Engineer: The target is an SMI1/KNR4 family protein from Bacteroidales, possibly a single domain of it: MEKLELIPNVSVGMFVLGDNINKYLNLPHTVEHIEDEYLSYDDYDFPEQYVSMWVENQKIDTIHCDRYCFWQNENLIGMSYDRFLLLIGGQQPDVEDVCYLPISRDRGQNHKVYDFEDFGLQIWVWRNKIRSVSITKYDSEE

The starting design is a 63-residue minibinder: NKKIEKELEKLKKRIKDLIEERKEVIDDNGGDENTEEAKKIKRRIQRLRARYSALAIIKRRLQ

Folding the sequences together gives this model.
């Protein structure tokens, strides 16, 4: 299995932000189109890589990792939040929030959600451990 | 299960409100999508879309 190495603002493993999704359709996947009043996108799930994606206009917009996401040879999933902060040089998150996230079919817990926009990262933390990571490329202010 | 639906609806409403706010900012600035204010709102929208997507994916996997 290819290592899912994070390159902030660029890629996770083989999956490159902004690439046309057609490049990856030879991999086993499922897709669902989501259409709501203000939301229109395709939800791709790649079960062999344990990743899923928000795809909009056939381009990868956001990648979600809940099992493997390697940064500097350490898996972010399961890492303590304090260790993660050391790895990114002590940078404070741009936003801190609380959001419900299911753990199982019948249960869920409120997670701390941290956005590190310079790195394109949204970190979901429960009991001081990173549970999942979302990777995207934010528009720069300048 | 009902809590995840409530959270998704809350996120959708927040996203809707921000899209309307961004549109007003763009209109107030002659259609300029690249003002600092319009870009800041767009990043807020991006943050919430990521939250929505993370929840929606898990909801789908649990069904």
């Amino acid at each position: 299995m290819e290592k899912l190495e994070l390159i902030p603002n660029v890629s996770v493993g083989m999956f490159v932000l902004g690439d046309n999704i057609n490049k990856y359709l030879n991999l086993p996947h499922t897709v669902e189109h989501i259409e709501d009043e203000y939301l229109s996108y395709d939800d791709y799930d790649f079960p062999e890589q344990y990743v899923s994606m928000w795809v909009e206009n056939q381009k990868i917009d956001t990648i979600h990792c809940d099992r493997y996401c390697f940064w500097q040879n350490e898996n972010l999933i399961g890492m303590s939040y304090d260790r993660f902060l050391l790895l990114i040089g002590g940078q404070q998150p741009d936003v801190e929030d609380v959001c419900y996230l299911p753990i199982s079919r019948d249960r869920g817990q409120n997670h701390k959600v941290y956005d590190f926009e310079d790195f394109g990262l949204q970190i979901w933390v429960w009991r001081n451990k990173i549970r999942s990571v979302s990777i995207t490329k934010y528009d720069s202010e300048e | 299960n009902k809590k995840i639906e409530k959270e998704l609806e809350k996120l959708k409403k927040r996203i809707k409100d921000l899209i309307e706010e961004r549109k007003e900012v763009i209109d107030d600035n002659g259609g300029d999508e690249n003002t600092e204010e319009a870009k800041k709102i767009k990043r807020r929208i991006q943050r919430l879309r990521a939250r929505y997507s993370a929840l929606a994916i898990i909801k789908r996997r649990l069904q």

Where does it sit?

Analyst: Its second helix lies across the target's strands, meeting Trp54, His64, Leu101, Trp124 and many acidic side chains. Its first helix reaches the target's Tyr38, Leu39 and Tyr100. All structures and outcomes here are computed, and none is measured.

Engineer: Each candidate changes the binder and is compared with the incumbent, the best design so far. Does p.Gln46Glu/p.Tyr52Phe leave affinity intact?

Analyst: No, predicted affinity drops. In the second helix, Glu46 loses glutamine's hydrogen bonds to the target backbone at Lys137 and Asp139, while Phe52 keeps target Leu39 and adds Tyr41. Trading a hydrogen-bond donor for a negative charge on an acidic surface may be the cost, but neither change is isolated.

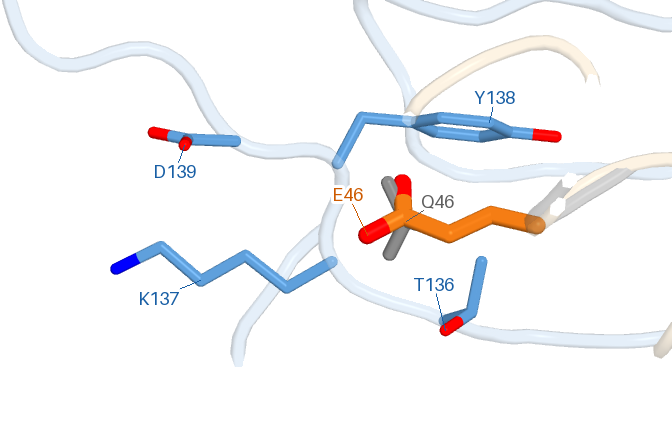
p.Gln46Glu near target Lys137, Tyr138 and Asp139, with the old side chain gray, the new one orange and target residues blue. Each close-up shows one of several predicted models, with close polar atoms joined by dashes; the text goes by what most predictions agree on, which may be fewer bonds.

Engineer: Does p.Tyr52Thr disrupt association?

Analyst: Yes, in the model it does. Position 52 trades target Leu39 for Trp54, and the first helix loses contacts with target Asp36, Asp97 and Tyr100. The larger ring may help seat both helices.

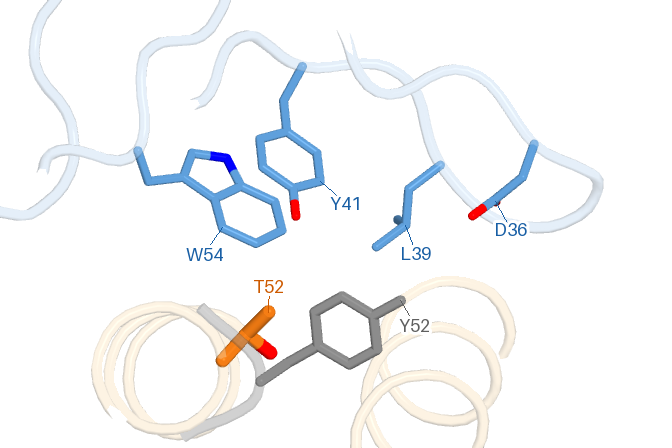
p.Tyr52Thr with target Leu39, Tyr41 and Trp54.

Engineer: Is p.Ala50Leu a gain or a loss?

Analyst: Seemingly a wash, by prediction. Alanine only grazes the target, whereas leucine rests against its Thr62, Gln122 and Thr136. There is room here, but these polar neighbors may offer little reward for hydrophobic bulk.

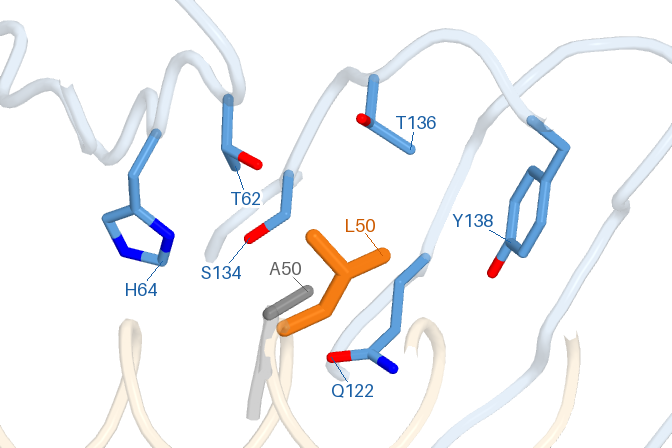
p.Ala50Leu among target Thr62, Gln122 and Thr136.

Engineer: Is binding preserved, improved or reduced following p.Arg49Trp/p.Arg51Lys?

Analyst: Reduced, the prediction says. Trp49 adds packing on target Leu39 but gives up salt bridges to Glu56 and Asp61. Lys51 keeps the bridge to target Asp97 and loses Asp115. Lost charge pairing is a plausible cause, though I cannot divide it between the changes.

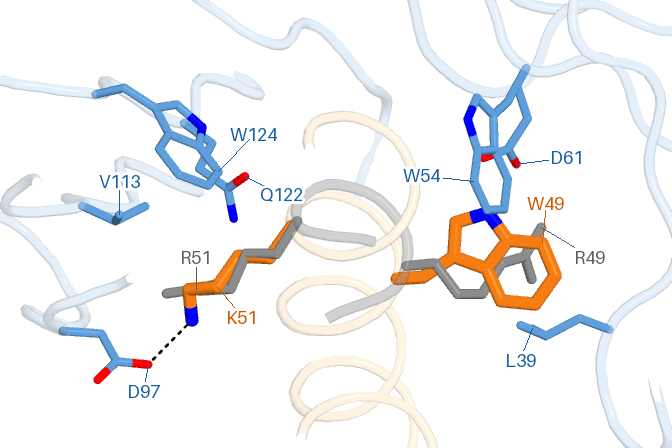
p.Arg49Trp/p.Arg51Lys with target Trp54, Asp61, Asp97 and Trp124.

Engineer: Does affinity survive p.Leu62Asp?

Analyst: Yes, predicted affinity is intact. Near the binder's C-terminus, leucine lies against target Pro102, Ser104 and Arg105, while aspartate only brushes Arg105. That packing appears dispensable. An even result does not displace the incumbent, which is still the starting design.

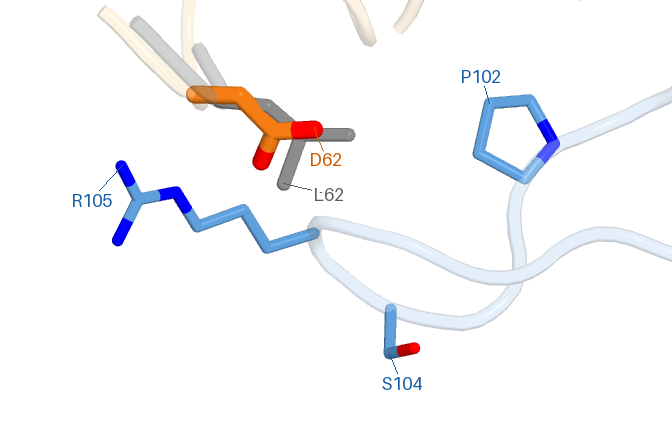
p.Leu62Asp beside target Pro102, Ser104 and Arg105.

Engineer: Does p.Asn1Phe disrupt association?

Analyst: Yes, modelled association suffers. The N-terminal ring settles on target Arg105, which asparagine hardly reaches. However, the binder's Arg14 loses its salt bridge to target Asp97, and Ile57 and Arg60 lose packing. The new contact does not explain those distant losses.

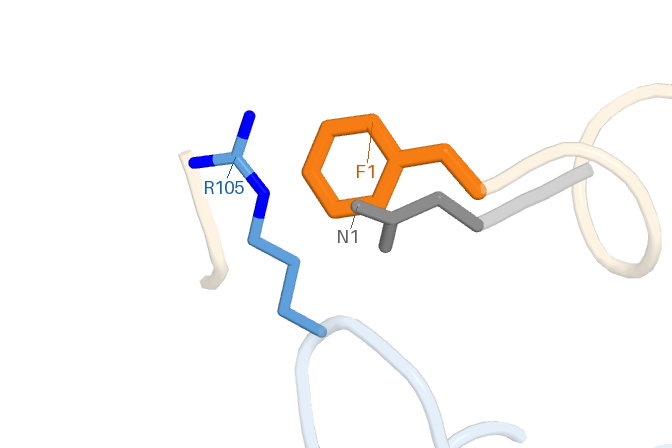
p.Asn1Phe next to target Arg105.

Engineer: In your view, is p.Arg49Lys a gain or a loss?

Analyst: A predicted loss. Lysine keeps target Trp54 and the bridge to Glu56, but drops Asp61. Arginine's broad charged group may span both acids more easily. The first helix also loses contacts with target Tyr38 and Asp97, so the cause may not be wholly local.

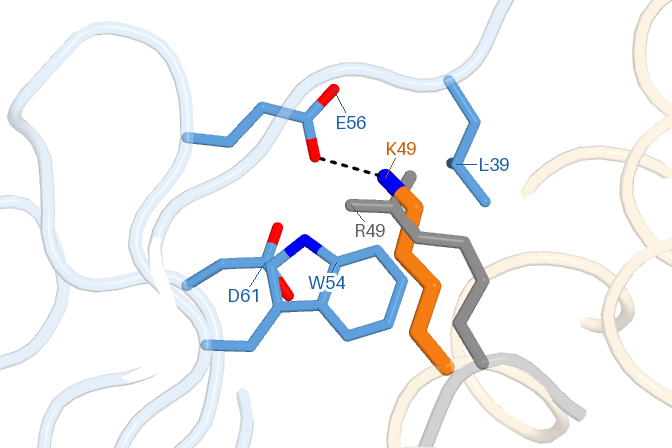
p.Arg49Lys with target Trp54, Glu56 and Asp61.

Engineer: How does binding fare after p.Lys16Val?

Analyst: It is predicted to be preserved. Both side chains lean on target Tyr38 from the first helix, suggesting that this contact needs no charge.

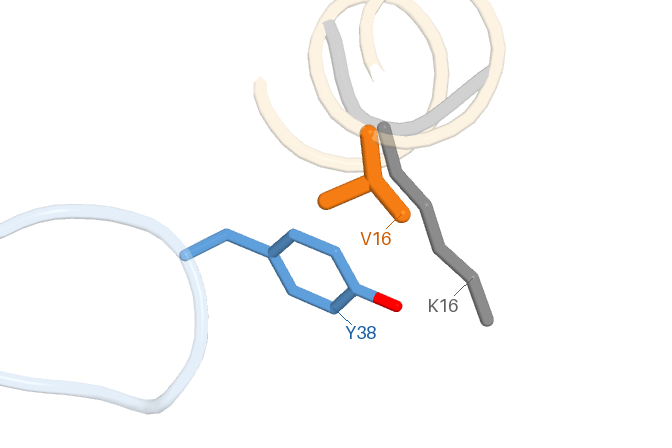
p.Lys16Val against target Tyr38.

Engineer: Does p.Ala54Tyr leave affinity intact?

Analyst: Predicted affinity actually increases, and this candidate becomes the incumbent. From the second helix, alanine touches only target Trp124. Tyrosine also packs against His64, Asp66, Leu101 and Ser132, and hydrogen-bonds to Asp66. The ring probably fills space that a methyl group leaves empty.

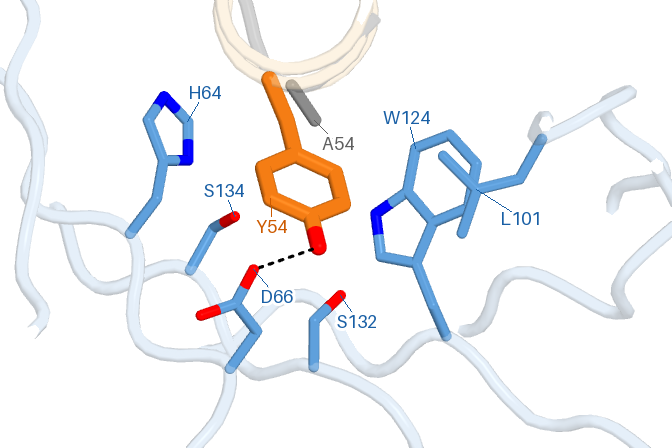
p.Ala54Tyr among target His64, Asp66, Leu101, Trp124 and Ser132.

Engineer: On that background, does p.Lys39Met/p.Arg49Lys disrupt association?

Analyst: No, computed association is unaffected. Met39 reaches target Asp139, where lysine has no stable contact. Lys49 packs on target Leu39 and Trp54 but loses the Glu56 bridge. In this incumbent Arg49 already lacks the Asp61 bridge, so it may have less to lose. Alternatively, methionine may compensate.

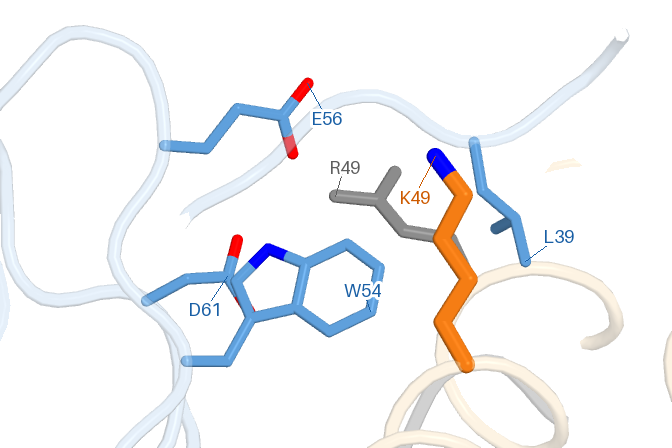
p.Arg49Lys with target Leu39, Trp54, Glu56 and Asp61.

Engineer: Gain or loss for p.Leu55Ile?

Analyst: Seemingly neither, in the model. Isoleucine keeps target Leu101 and adds Trp124. Either hydrophobic shape appears to suit this patch.

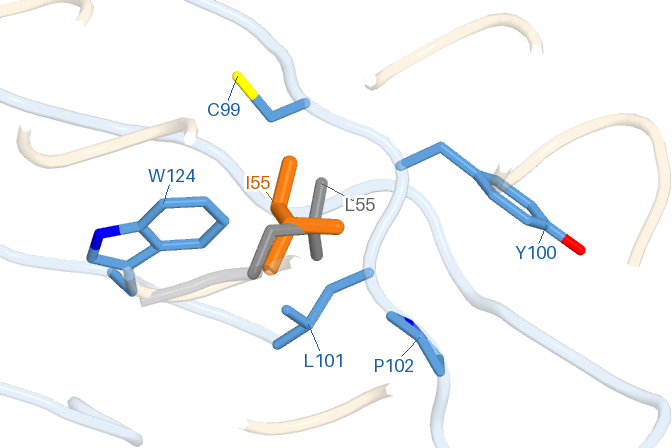
p.Leu55Ile near target Leu101 and Trp124.

Engineer: Is binding preserved, improved or reduced with p.Ile58Asn?

Analyst: Preserved, as computed. Farther along the second helix, asparagine retains target Leu101 and lets go of Pro102, which suggests that hydrophobic packing matters little here.

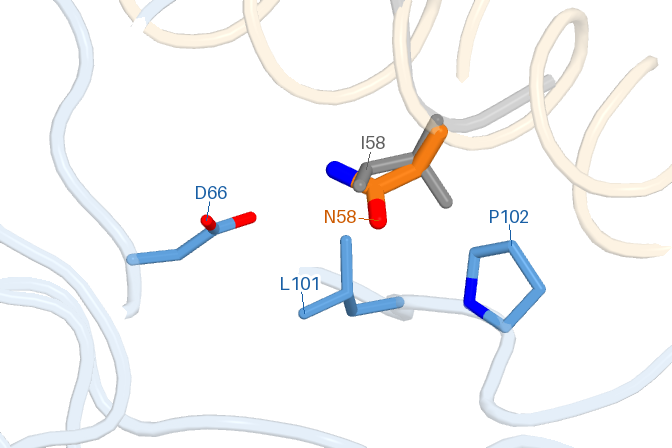
p.Ile58Asn beside target Leu101 and Pro102.

Engineer: Does affinity hold with p.Lys3Glu/p.Tyr54Ser?

Analyst: No, predicted affinity falls sharply. Glu3 touches target Tyr100, as lysine does. Ser54 keeps Trp124 and hydrogen-bonds to the target's His64 and Ser134, but surrenders the ring's broad packing. Losing the ring is the likelier cause, although the charge reversal at position 3 could contribute.

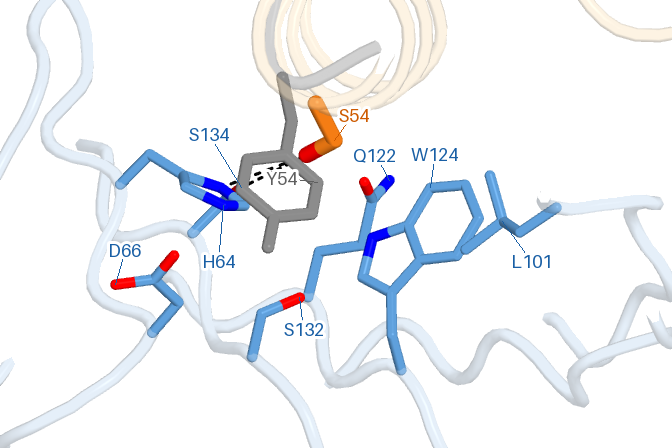
p.Tyr54Ser with target His64, Leu101, Trp124 and Ser134.

Engineer: Does p.Tyr54Phe disrupt association?

Analyst: No, predicted association is about the same. Phenylalanine loses the contact and hydrogen bond with target Asp66 but keeps His64, Leu101, Trp124 and Ser132. This points to the ring, more than the hydroxyl, as the useful part of Tyr54.

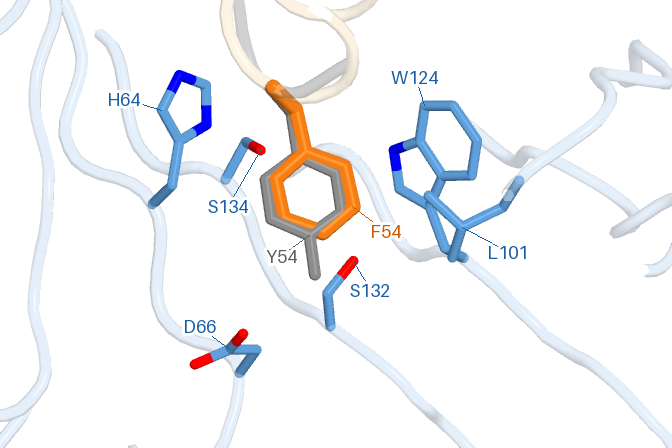
p.Tyr54Phe among target His64, Asp66, Leu101, Trp124 and Ser132.

Engineer: Would you call p.Lys12Gln/p.Ile19Thr a gain or a loss?

Analyst: The prediction is a wash. In the first helix, Gln12 replaces a salt bridge to target Asp36 with a hydrogen bond and leaves Leu39. Thr19 stays on target Tyr38. This edge seems to accept neutral polar side chains.

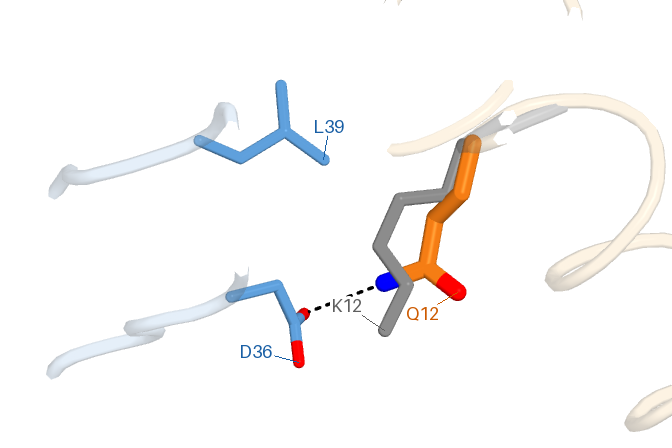
p.Lys12Gln with target Asp36 and Leu39.

Engineer: What becomes of binding following p.Lys16Arg/p.Ala50Val?

Analyst: The model has it preserved. Arg16 keeps target Tyr38, and Val50 meets target Thr62, Gln122 and Thr136, as leucine does. Again, extra packing there brings no evident benefit.

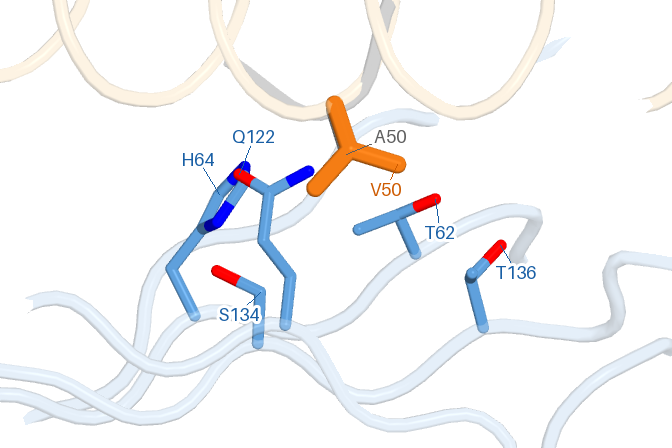
p.Ala50Val among target Thr62, Gln122 and Thr136.

Engineer: Does p.Arg47Gly/p.Ser53Phe leave affinity intact?

Analyst: Predicted affinity actually rises, making this the incumbent. Ser53 touches target Trp54 and hydrogen-bonds to His64, whereas Phe53 packs against both, plus Tyr41, Asp43, Ser52 and Met53. Gly47 keeps a backbone hydrogen bond to target Gln122 but sheds arginine's packing and its Glu117 bridge. The binder's Arg44 takes up the contact with target Val95. The new ring plausibly drives the gain, especially as glycine usually destabilizes helices, but neither change appears alone.

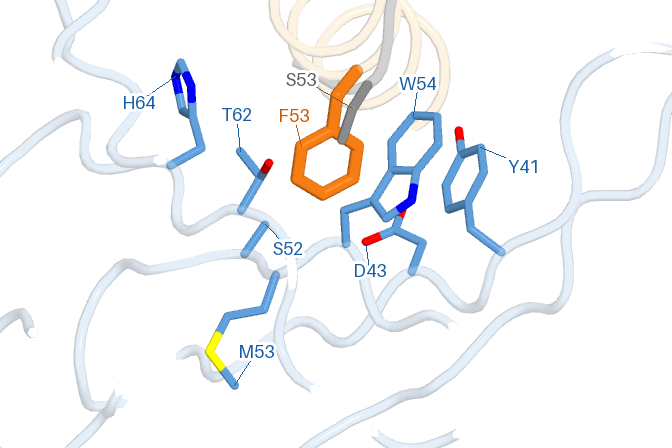
p.Ser53Phe with target Tyr41, Asp43, Ser52, Met53, Trp54 and His64.

Engineer: Does p.Arg61Gln disrupt association?

Analyst: No, it is unaffected in the prediction. Glutamine loses the salt bridge to target Asp66 and scarcely reaches it. This charge pair at the helix end seems optional.

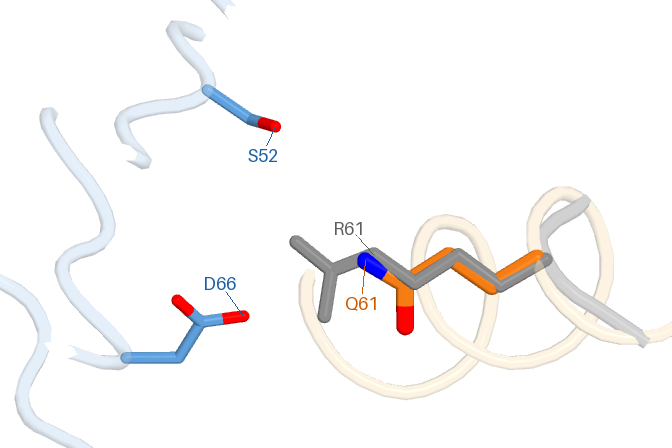
p.Arg61Gln near target Ser52 and Asp66.

Engineer: Which design comes out best overall?

Analyst: The one carrying p.Arg47Gly/p.Ser53Phe/p.Ala54Tyr: NKKIEKELEKLKKRIKDLIEERKEVIDDNGGDENTEEAKKIKRRIQGLRARYFYLAIIKRRLQ

Its predicted binding is far better than the starting design's, and its modelled interface is confident.

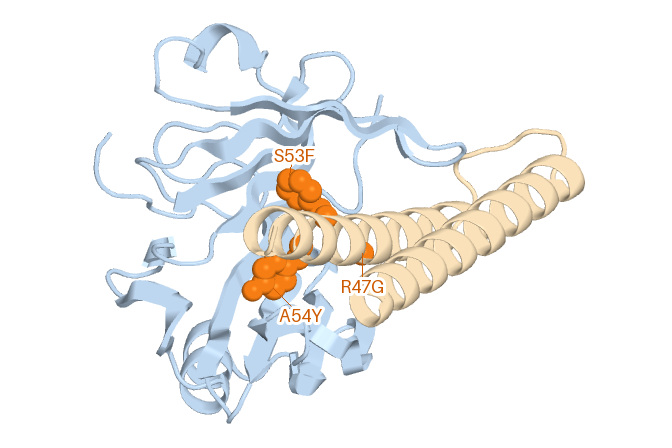
The final complex, with the target pale blue, the binder pale orange and side chains that differ from the start as orange spheres.

Engineer: So what does this target want from a binder?

Analyst: The predictions favor neighboring aromatic rings on the second helix. Binder position 54 takes tyrosine or phenylalanine against target His64, Leu101 and Trp124, which is the best-supported lesson. Phe53 covers target Tyr41 and Trp54, though its benefit is seen only alongside Gly47.

Around them, the predictions favor keeping the binder's Tyr52 against target Leu39, and its Arg49 facing Glu56 and Asp61, though lysine passes at 49 in one context. Paired changes also suggest keeping Arg51 for target Asp97 and Asp115, and a hydrogen-bond donor at 46. Binder positions 12, 16, 19, 50, 55, 58, 61 and 62 tolerate the substitutions examined. The changes to avoid are small side chains at 52 or 54, phenylalanine at position 1, and probably an acid at 46 or the loss of positive charge at 49.